# Designing a nanobody against a Fic family protein

The binder covers a surface of this Bacteroidota Fic family protein made of a largely polar loop and neighbouring helices that expose hydrophobic side chains.

Target sequence: MFPAARFLQVSMIEFENEILNNLLDKYEKFDSVFLTDIARVHAELLYIHPFREGNGRTARLLLNLMLRKNGWEILDFTKMNEELFEKYIFAVQSASMKNYQPMIEVIELLL

Starting nanobody: QVQLVESGGGLVQPGRSLRLSCAASGYTFSDEIWAWYRQAPGKQRELVASILNEVKKSYADSVKGRFTISRDNGKNTVYLQMNSLKPEDTAVYYCNVLGYPYWGQGTQVTVSS

Folding the sequences together gives this model.
Amino acid sequence: MFPAARFLQVSMIEFENEILNNLLDKYEKFDSVFLTDIARVHAELLYIHPFREGNGRTARLLLNLMLRKNGWEILDFTKMNEELFEKYIFAVQSASMKNYQPMIEVIELLL
Amino acid sequence: QVQLVESGGGLVQPGRSLRLSCAASGYTFSDEIWAWYRQAPGKQRELVASILNEVKKSYADSVKGRFTISRDNGKNTVYLQMNSLKPEDTAVYYCNVLGYPYWGQGTQVTVSS
Repeated sequence: MFPAARFLQVSMIEFENEILNNLLDKYEKFDSVFLTDIARVHAELLYIHPFREGNGRTARLLLNLMLRKNGWEILDFTKMNEELFEKYIFAVQSASMKNYQPMIEVIELLL
Repeated sequence: QVQLVESGGGLVQPGRSLRLSCAASGYTFSDEIWAWYRQAPGKQRELVASILNEVKKSYADSVKGRFTISRDNGKNTVYLQMNSLKPEDTAVYYCNVLGYPYWGQGTQVTVSS
């Protein structure tokens, strides 16, 4: 049996059903609801790691596509200094425990 | 099949150096954050160093100035150069890609007189 492949398939179904399908068609406000949804999508894609390569790039691109779709400025991840990089690492780790608030803080700081 | 294989550990005297390697297969992690962690007996696994690229690196305070993380994307490999080793650096060292749930076996580093 190939448990890793089965786990990935189940995780992607849950991601689609519980997160992607529940996103709003449009977010009218730049508020905690929008930021939480962005943070969840970003962090869960990194956790699931669905592609053989490009998962980090895809997760960052998807985050910026969500911002742009809703009329907001995109983030420039090249602006992260060492302190913000450390916060980002903590934020991804926190998201594995379903705590997305650190990621929201990182997003706000990169704006 | 994703595998992370750590190597380069050993028994060394204080003040000496070791270079750890971590090779990944199955996935290519060239645009992701790699990290080294360590776990001493009876302690929780702690983050030691992280790297996205040549500019974006981070180190735990306890190793800053002594350890250097680097990567070779052509080999899908990350390295940890550990200089001026101290007994408190004794641990099993693991590499991982940030956010990814699977771990390798680790490599033991023992620093002892």

All structures, and all judgments of whether binding rises, falls or holds, are computed rather than measured. Numbering runs sequentially along each chain, without an antibody scheme.

Initially, the binder's CDR1 loop lies along target H49 to R60, CDR2 sits around target F85, and CDR3 reaches target Y47, H49, I89 and V92. Each candidate mutates the binder and is compared with the working design, the best so far.

## 1. Y27D

What does Y27D do to affinity for the target?

Prediction: Nothing meaningful; affinity holds steady.

In CDR1, tyrosine packs against target H49, F51 and R52 and hydrogen-bonds to the H49 backbone. Aspartate keeps only the R52 contact, suggesting that the ring is dispensable. The working design stays.

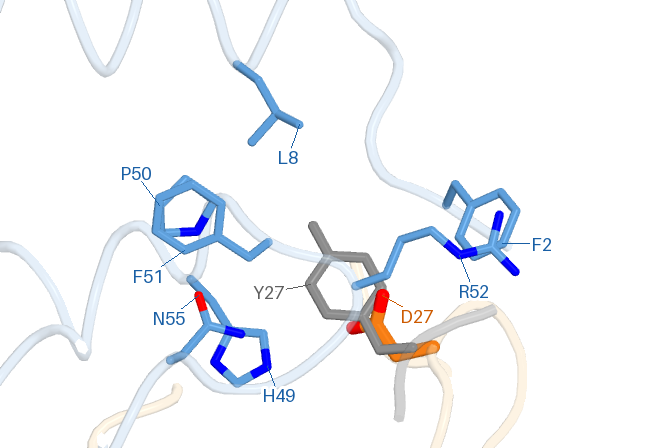
Y27D near target H49, F51 and R52, with the old side chain gray, the new one orange and target residues blue. These views use one predicted model apiece and draw its polar contacts as dashes; only those that persist from model to model count as bonds in the text.

## 2. E32Y and Y100K

Would E32Y with Y100K be a gain or a loss for binding?

Prediction: A loss.

Both original residues touch target H49, E32 from CDR1 with a hydrogen bond and Y100 from CDR3 through packing. The candidate has no reliable pose and is dropped. Disturbing two partners of that histidine may be the cost.

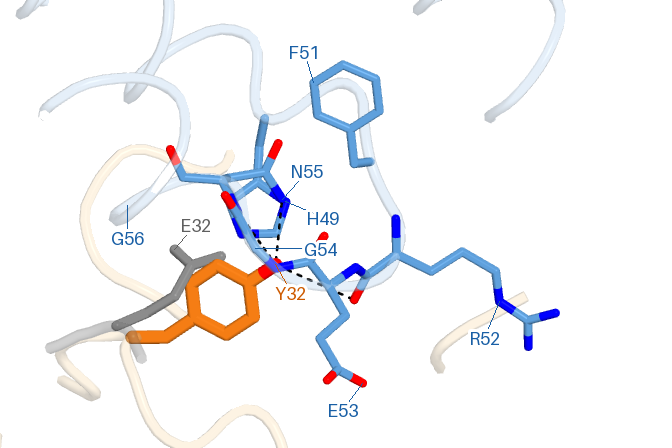
E32Y beside target H49, N55 and G56.

## 3. F29Q and K56R

Do F29Q and K56R hurt binding?

Prediction: Yes, they hurt it.

F29 in CDR1 rests against target H49. K56 in CDR2 lies on target M80 and F85 and hydrogen-bonds to the T78 and M80 backbone. Arginine preserves the charge, but the candidate cannot be placed confidently, so the cause is unclear. Neither mutation is kept.

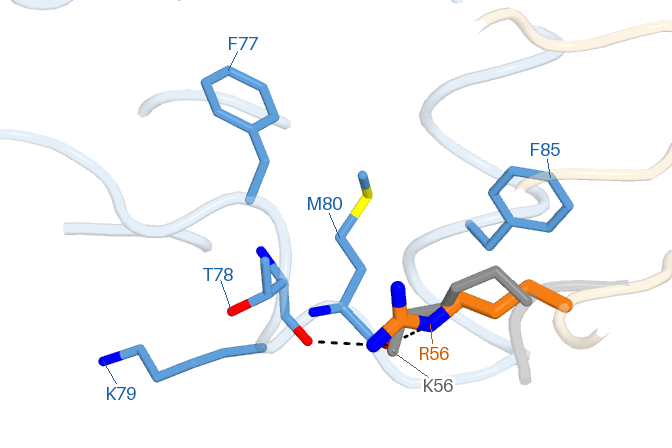
K56R near target T78, M80 and F85.

## 4. K56I and K57T

What is the verdict on K56I with K57T: help, hindrance or neither?

Prediction: A hindrance.

Isoleucine cannot make K56's side-chain hydrogen bonds, while its CDR2 neighbour K57 only grazes target E82 and F85. With no dependable pose, contacts cannot explain the decline. The working design stays.

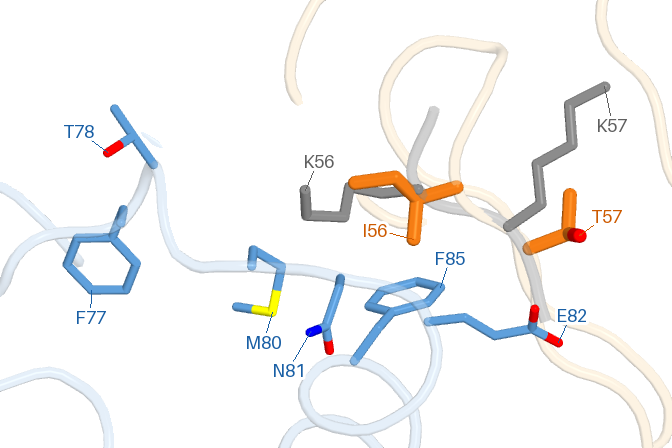
K56I and K57T near target M80, E82 and F85.

## 5. T28S, K57T and L98I

Do T28S, K57T and L98I make the binder less effective?

Prediction: Yes, less effective.

T28 in CDR1 shares a backbone hydrogen bond with target R52, K57 is peripheral, and L98 in CDR3 presses on target I89 and V92. Isoleucine branches closer to the backbone and might fit less well, but the pose is uncertain and no mutation is isolated. All are discarded.

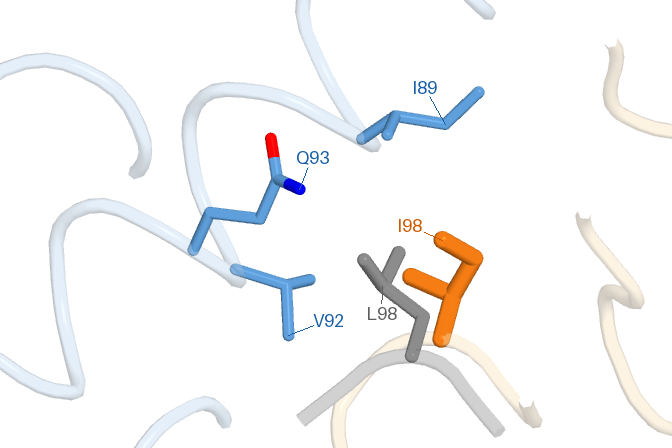
L98I beside target I89, V92 and Q93.

## 6. S50A and Y100P

What do S50A and Y100P do to affinity?

Prediction: They raise it.

In CDR2, serine touches target F85, whereas alanine touches I89. In CDR3, proline retains tyrosine's contact with target H49 and adds F2. Alanine may suit its hydrophobic surroundings and proline may stiffen the loop, though their contributions cannot be separated. This becomes the working design.

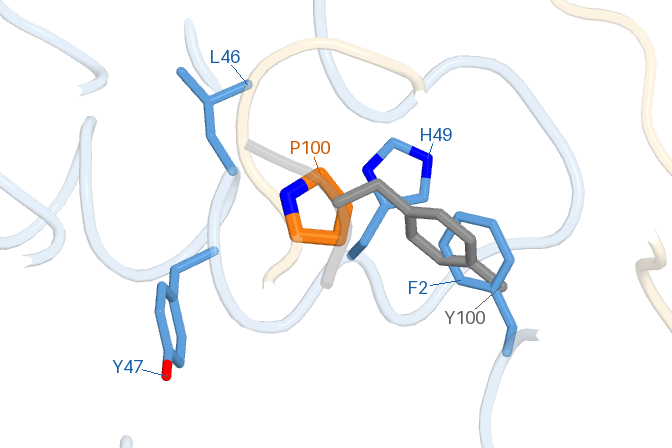
Y100P near target F2, Y47 and H49.

## 7. K56I

Would K56I alone be a gain or a loss?

Prediction: A gain.

Isoleucine gives up lysine's hydrogen bond to the target M80 backbone, keeps the packing on M80 and F85, and adds N81. Binder A50 and L52 also gain contacts with target F85 and M80, respectively. A compact hydrophobic side chain seems to suit this patch, and K56I is carried forward. Its loss in candidate 4 came with K57T and a different background.

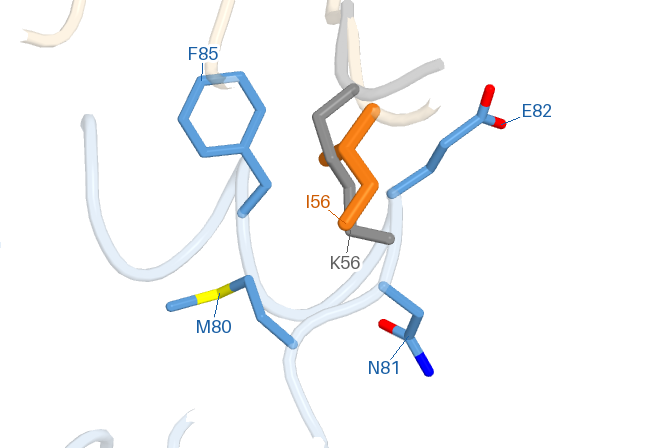
K56I among target M80, N81 and F85.

## 8. Y27L and N53D

Do Y27L and N53D hurt binding?

Prediction: No, binding is essentially unchanged.

Leucine loses tyrosine's hydrogen bonds to the target H49 and F51 backbone and lies against F2 and R52. Binder position 53, in CDR2, makes no lasting contact either way. Position 27 again looks tolerant, and the working design stays.

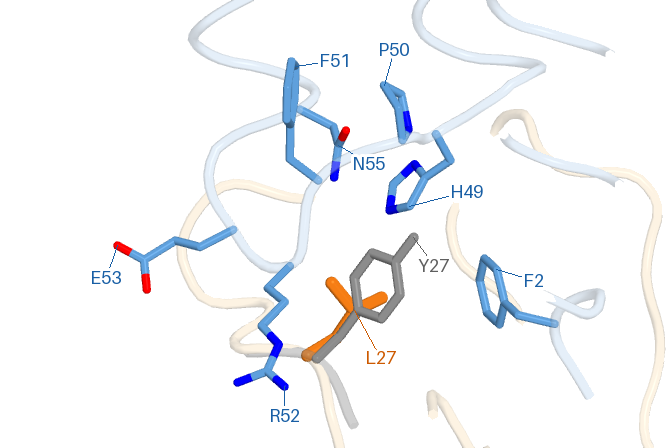
Y27L near target F2, H49, F51 and R52.

## 9. L52P

Is L52P a help, a hindrance or neither?

Prediction: A large hindrance.

L52 in CDR2 rests on target M80 and F85, and no trustworthy pose emerges with proline. Proline restricts the backbone and lacks an amide hydrogen, so it may distort CDR2. It is rejected.

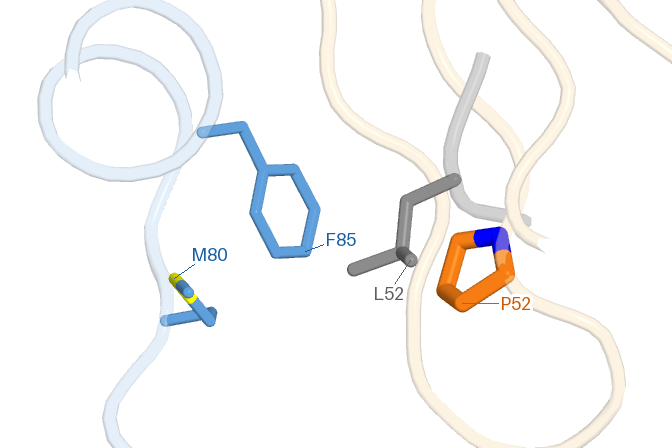
L52P beside target M80 and F85.

## 10. G26A, I51L and L98N

Do G26A, I51L and L98N make the binder less effective?

Prediction: Yes, far less effective.

Binder positions 26 and 51 contact the target faintly at most. L98 packs against target Y88, I89 and V92; asparagine loses Y88 but hydrogen-bonds to Q93 and the I89 backbone. Those bonds may not repay burying a polar group, although the other mutations could contribute. None is kept.

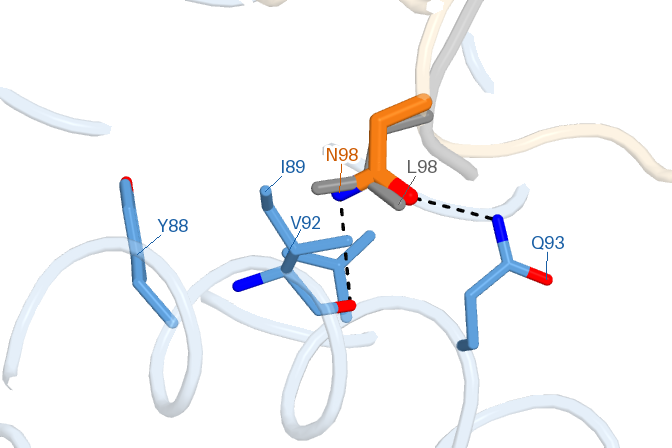
L98N among target Y88, I89, V92 and Q93.

## 11. F29L

What does F29L do to affinity?

Prediction: Nothing appreciable.

By now F29 only brushes target H49, and leucine makes no persistent contact, so there seems to be little to lose. The working design stays.

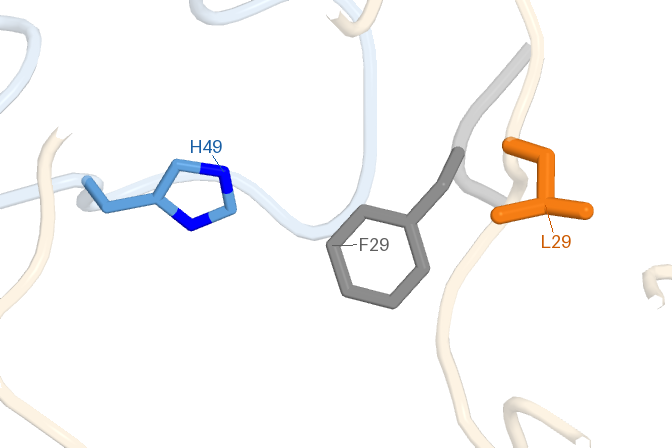
F29L near target H49.

## 12. Y27L and L52N

Would Y27L with L52N be a gain or a loss?

Prediction: Neither one.

Leucine at 27 touches target H49 and R52 without tyrosine's hydrogen bonds. Asparagine at 52 keeps target F85 but loses M80. Leucine's bulk thus appears unnecessary at 52, which fits a backbone explanation for L52P. The pair is not adopted.

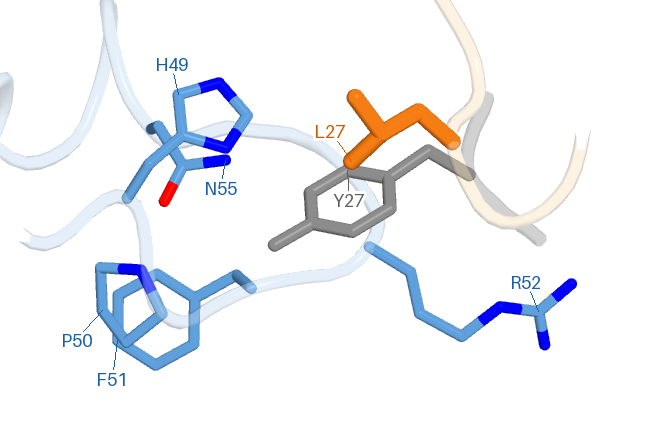
Y27L near target H49, F51 and R52.

## 13. L52N, K57T and G99V

Do L52N, K57T and G99V hurt binding?

Prediction: No, they help.

N52 again keeps target F85, and T57 remains peripheral. In CDR3, glycine scarcely reaches target L46, Y47 and V92, while valine packs against all three. Filling that hydrophobic space is a plausible explanation, but valine is not tested alone and the pose also shifts: binder Y37 gains a hydrogen bond to target Q93, and binder T28 loses its bond to target R52. All three mutations join the working design.

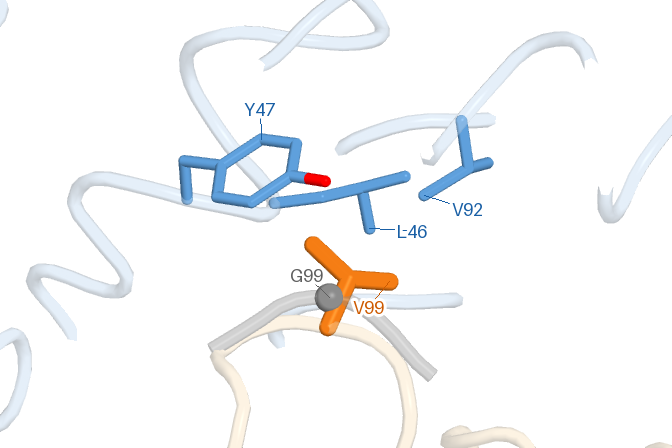
G99V among target L46, Y47 and V92.

## 14. T57P and L98A

What is the verdict on T57P with L98A?

Prediction: A major hindrance.

T57 hardly meets the target, whereas L98 now covers target I89, V92 and Q93. Alanine could leave a gap and proline could strain CDR2, but no reliable pose is available to tell. Both are dropped.

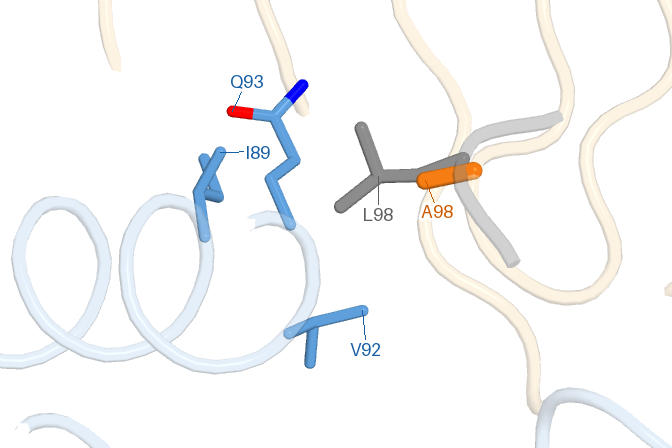
L98A near target I89, V92 and Q93, with the candidate laid onto the earlier design's pose.

## 15. L98W, P100F and Y102F

Do L98W, P100F and Y102F make the binder less effective?

Prediction: Yes, much less effective.

Within CDR3, larger rings replace L98, against target I89 and V92, and P100, against target H49. Y102 has no consistent contact. Crowding or lost loop rigidity is possible, though the pose is too uncertain to show either. The working design stays.

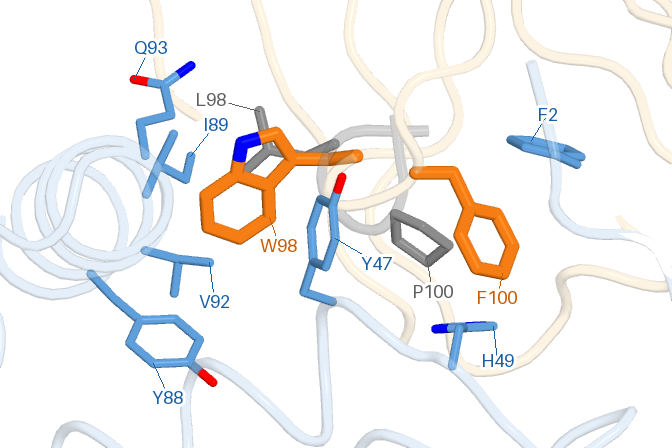
L98W and P100F near target H49, I89 and V92.

## 16. A50G and N52S

What do A50G and N52S do to affinity?

Prediction: They lower it sharply.

Alanine packs on target F85, while glycine only skims F85 and I89. Serine at 52 retains F85, but binder S58 loses its hydrogen bond to target E86. Shrinking both residues may loosen CDR2. Neither mutation is kept.

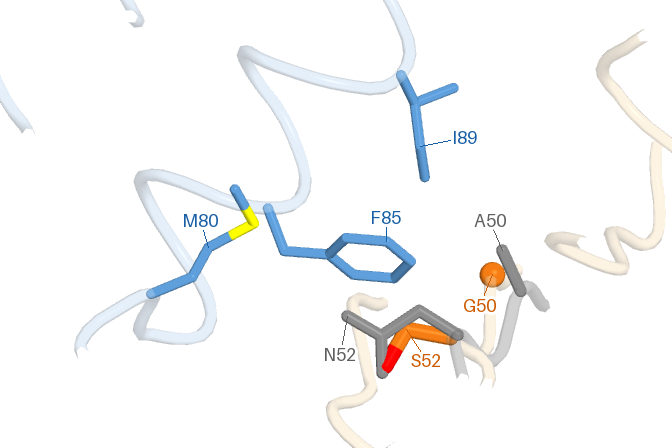
A50G and N52S near target M80, F85 and I89.

## 17. Y27R and I56Y

Would Y27R with I56Y be a gain or a loss?

Prediction: A large loss.

Arginine hydrogen-bonds to target H49 but loses tyrosine's R52 contact. Tyrosine at 56 adds target M80 to isoleucine's N81 and F85. Meanwhile, binder D31 loses its packing on target R57 and its salt bridge to R60. Extra positive charge may be unwelcome near these arginines, or the ring at 56 may be too bulky. The pair is rejected.

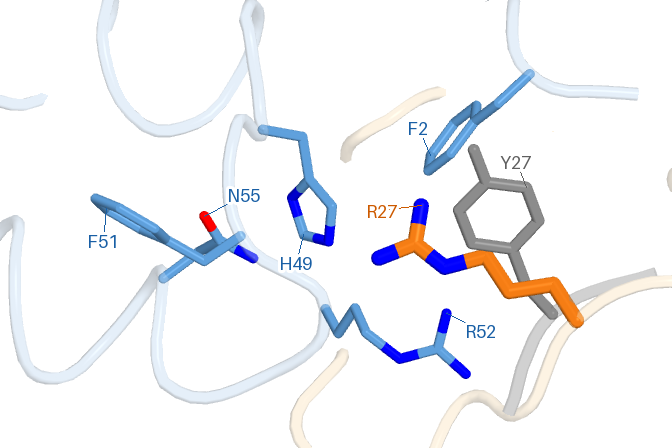
Y27R near target H49 and R52, with the old binder laid onto the new pose.

## What this target wants

The best design is candidate 13, carrying S50A, L52N, K56I, K57T, G99V and Y100P. It has a confidently modelled interface and is predicted to bind far better than the start.

Final nanobody: QVQLVESGGGLVQPGRSLRLSCAASGYTFSDEIWAWYRQAPGKQRELVAAINNEVITSYADSVKGRFTISRDNGKNTVYLQMNSLKPEDTAVYYCNVLVPPYWGQGTQVTVSS

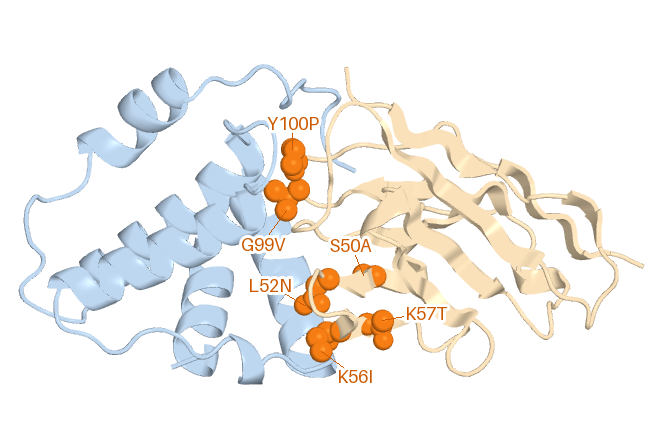
The final complex, with the target pale blue, the binder pale orange and side chains that differ from the start as orange spheres.

The predictions favor small to medium hydrophobic side chains against the target's helices. Binder I33, A50 and I56 surround target F85, L98 covers target I89 and V92, and V99 meets target L46, Y47 and V92. Binder P100 and P101 rest on target H49 and Y47. Only I56 is shown to help on its own.

The favored design also keeps polar partners: acidic D31 for target R57 and R60, and hydrogen bonds from E32, Y37 and S58 to target H49, Q93 and E86, respectively. Binder positions 27 and 29 tolerate some variation.

The predictions argue against proline at 52. Replacing L98, reducing 50 to glycine, and pairing arginine at 27 with tyrosine at 56 also fare poorly, although each of those results involves several mutations at once.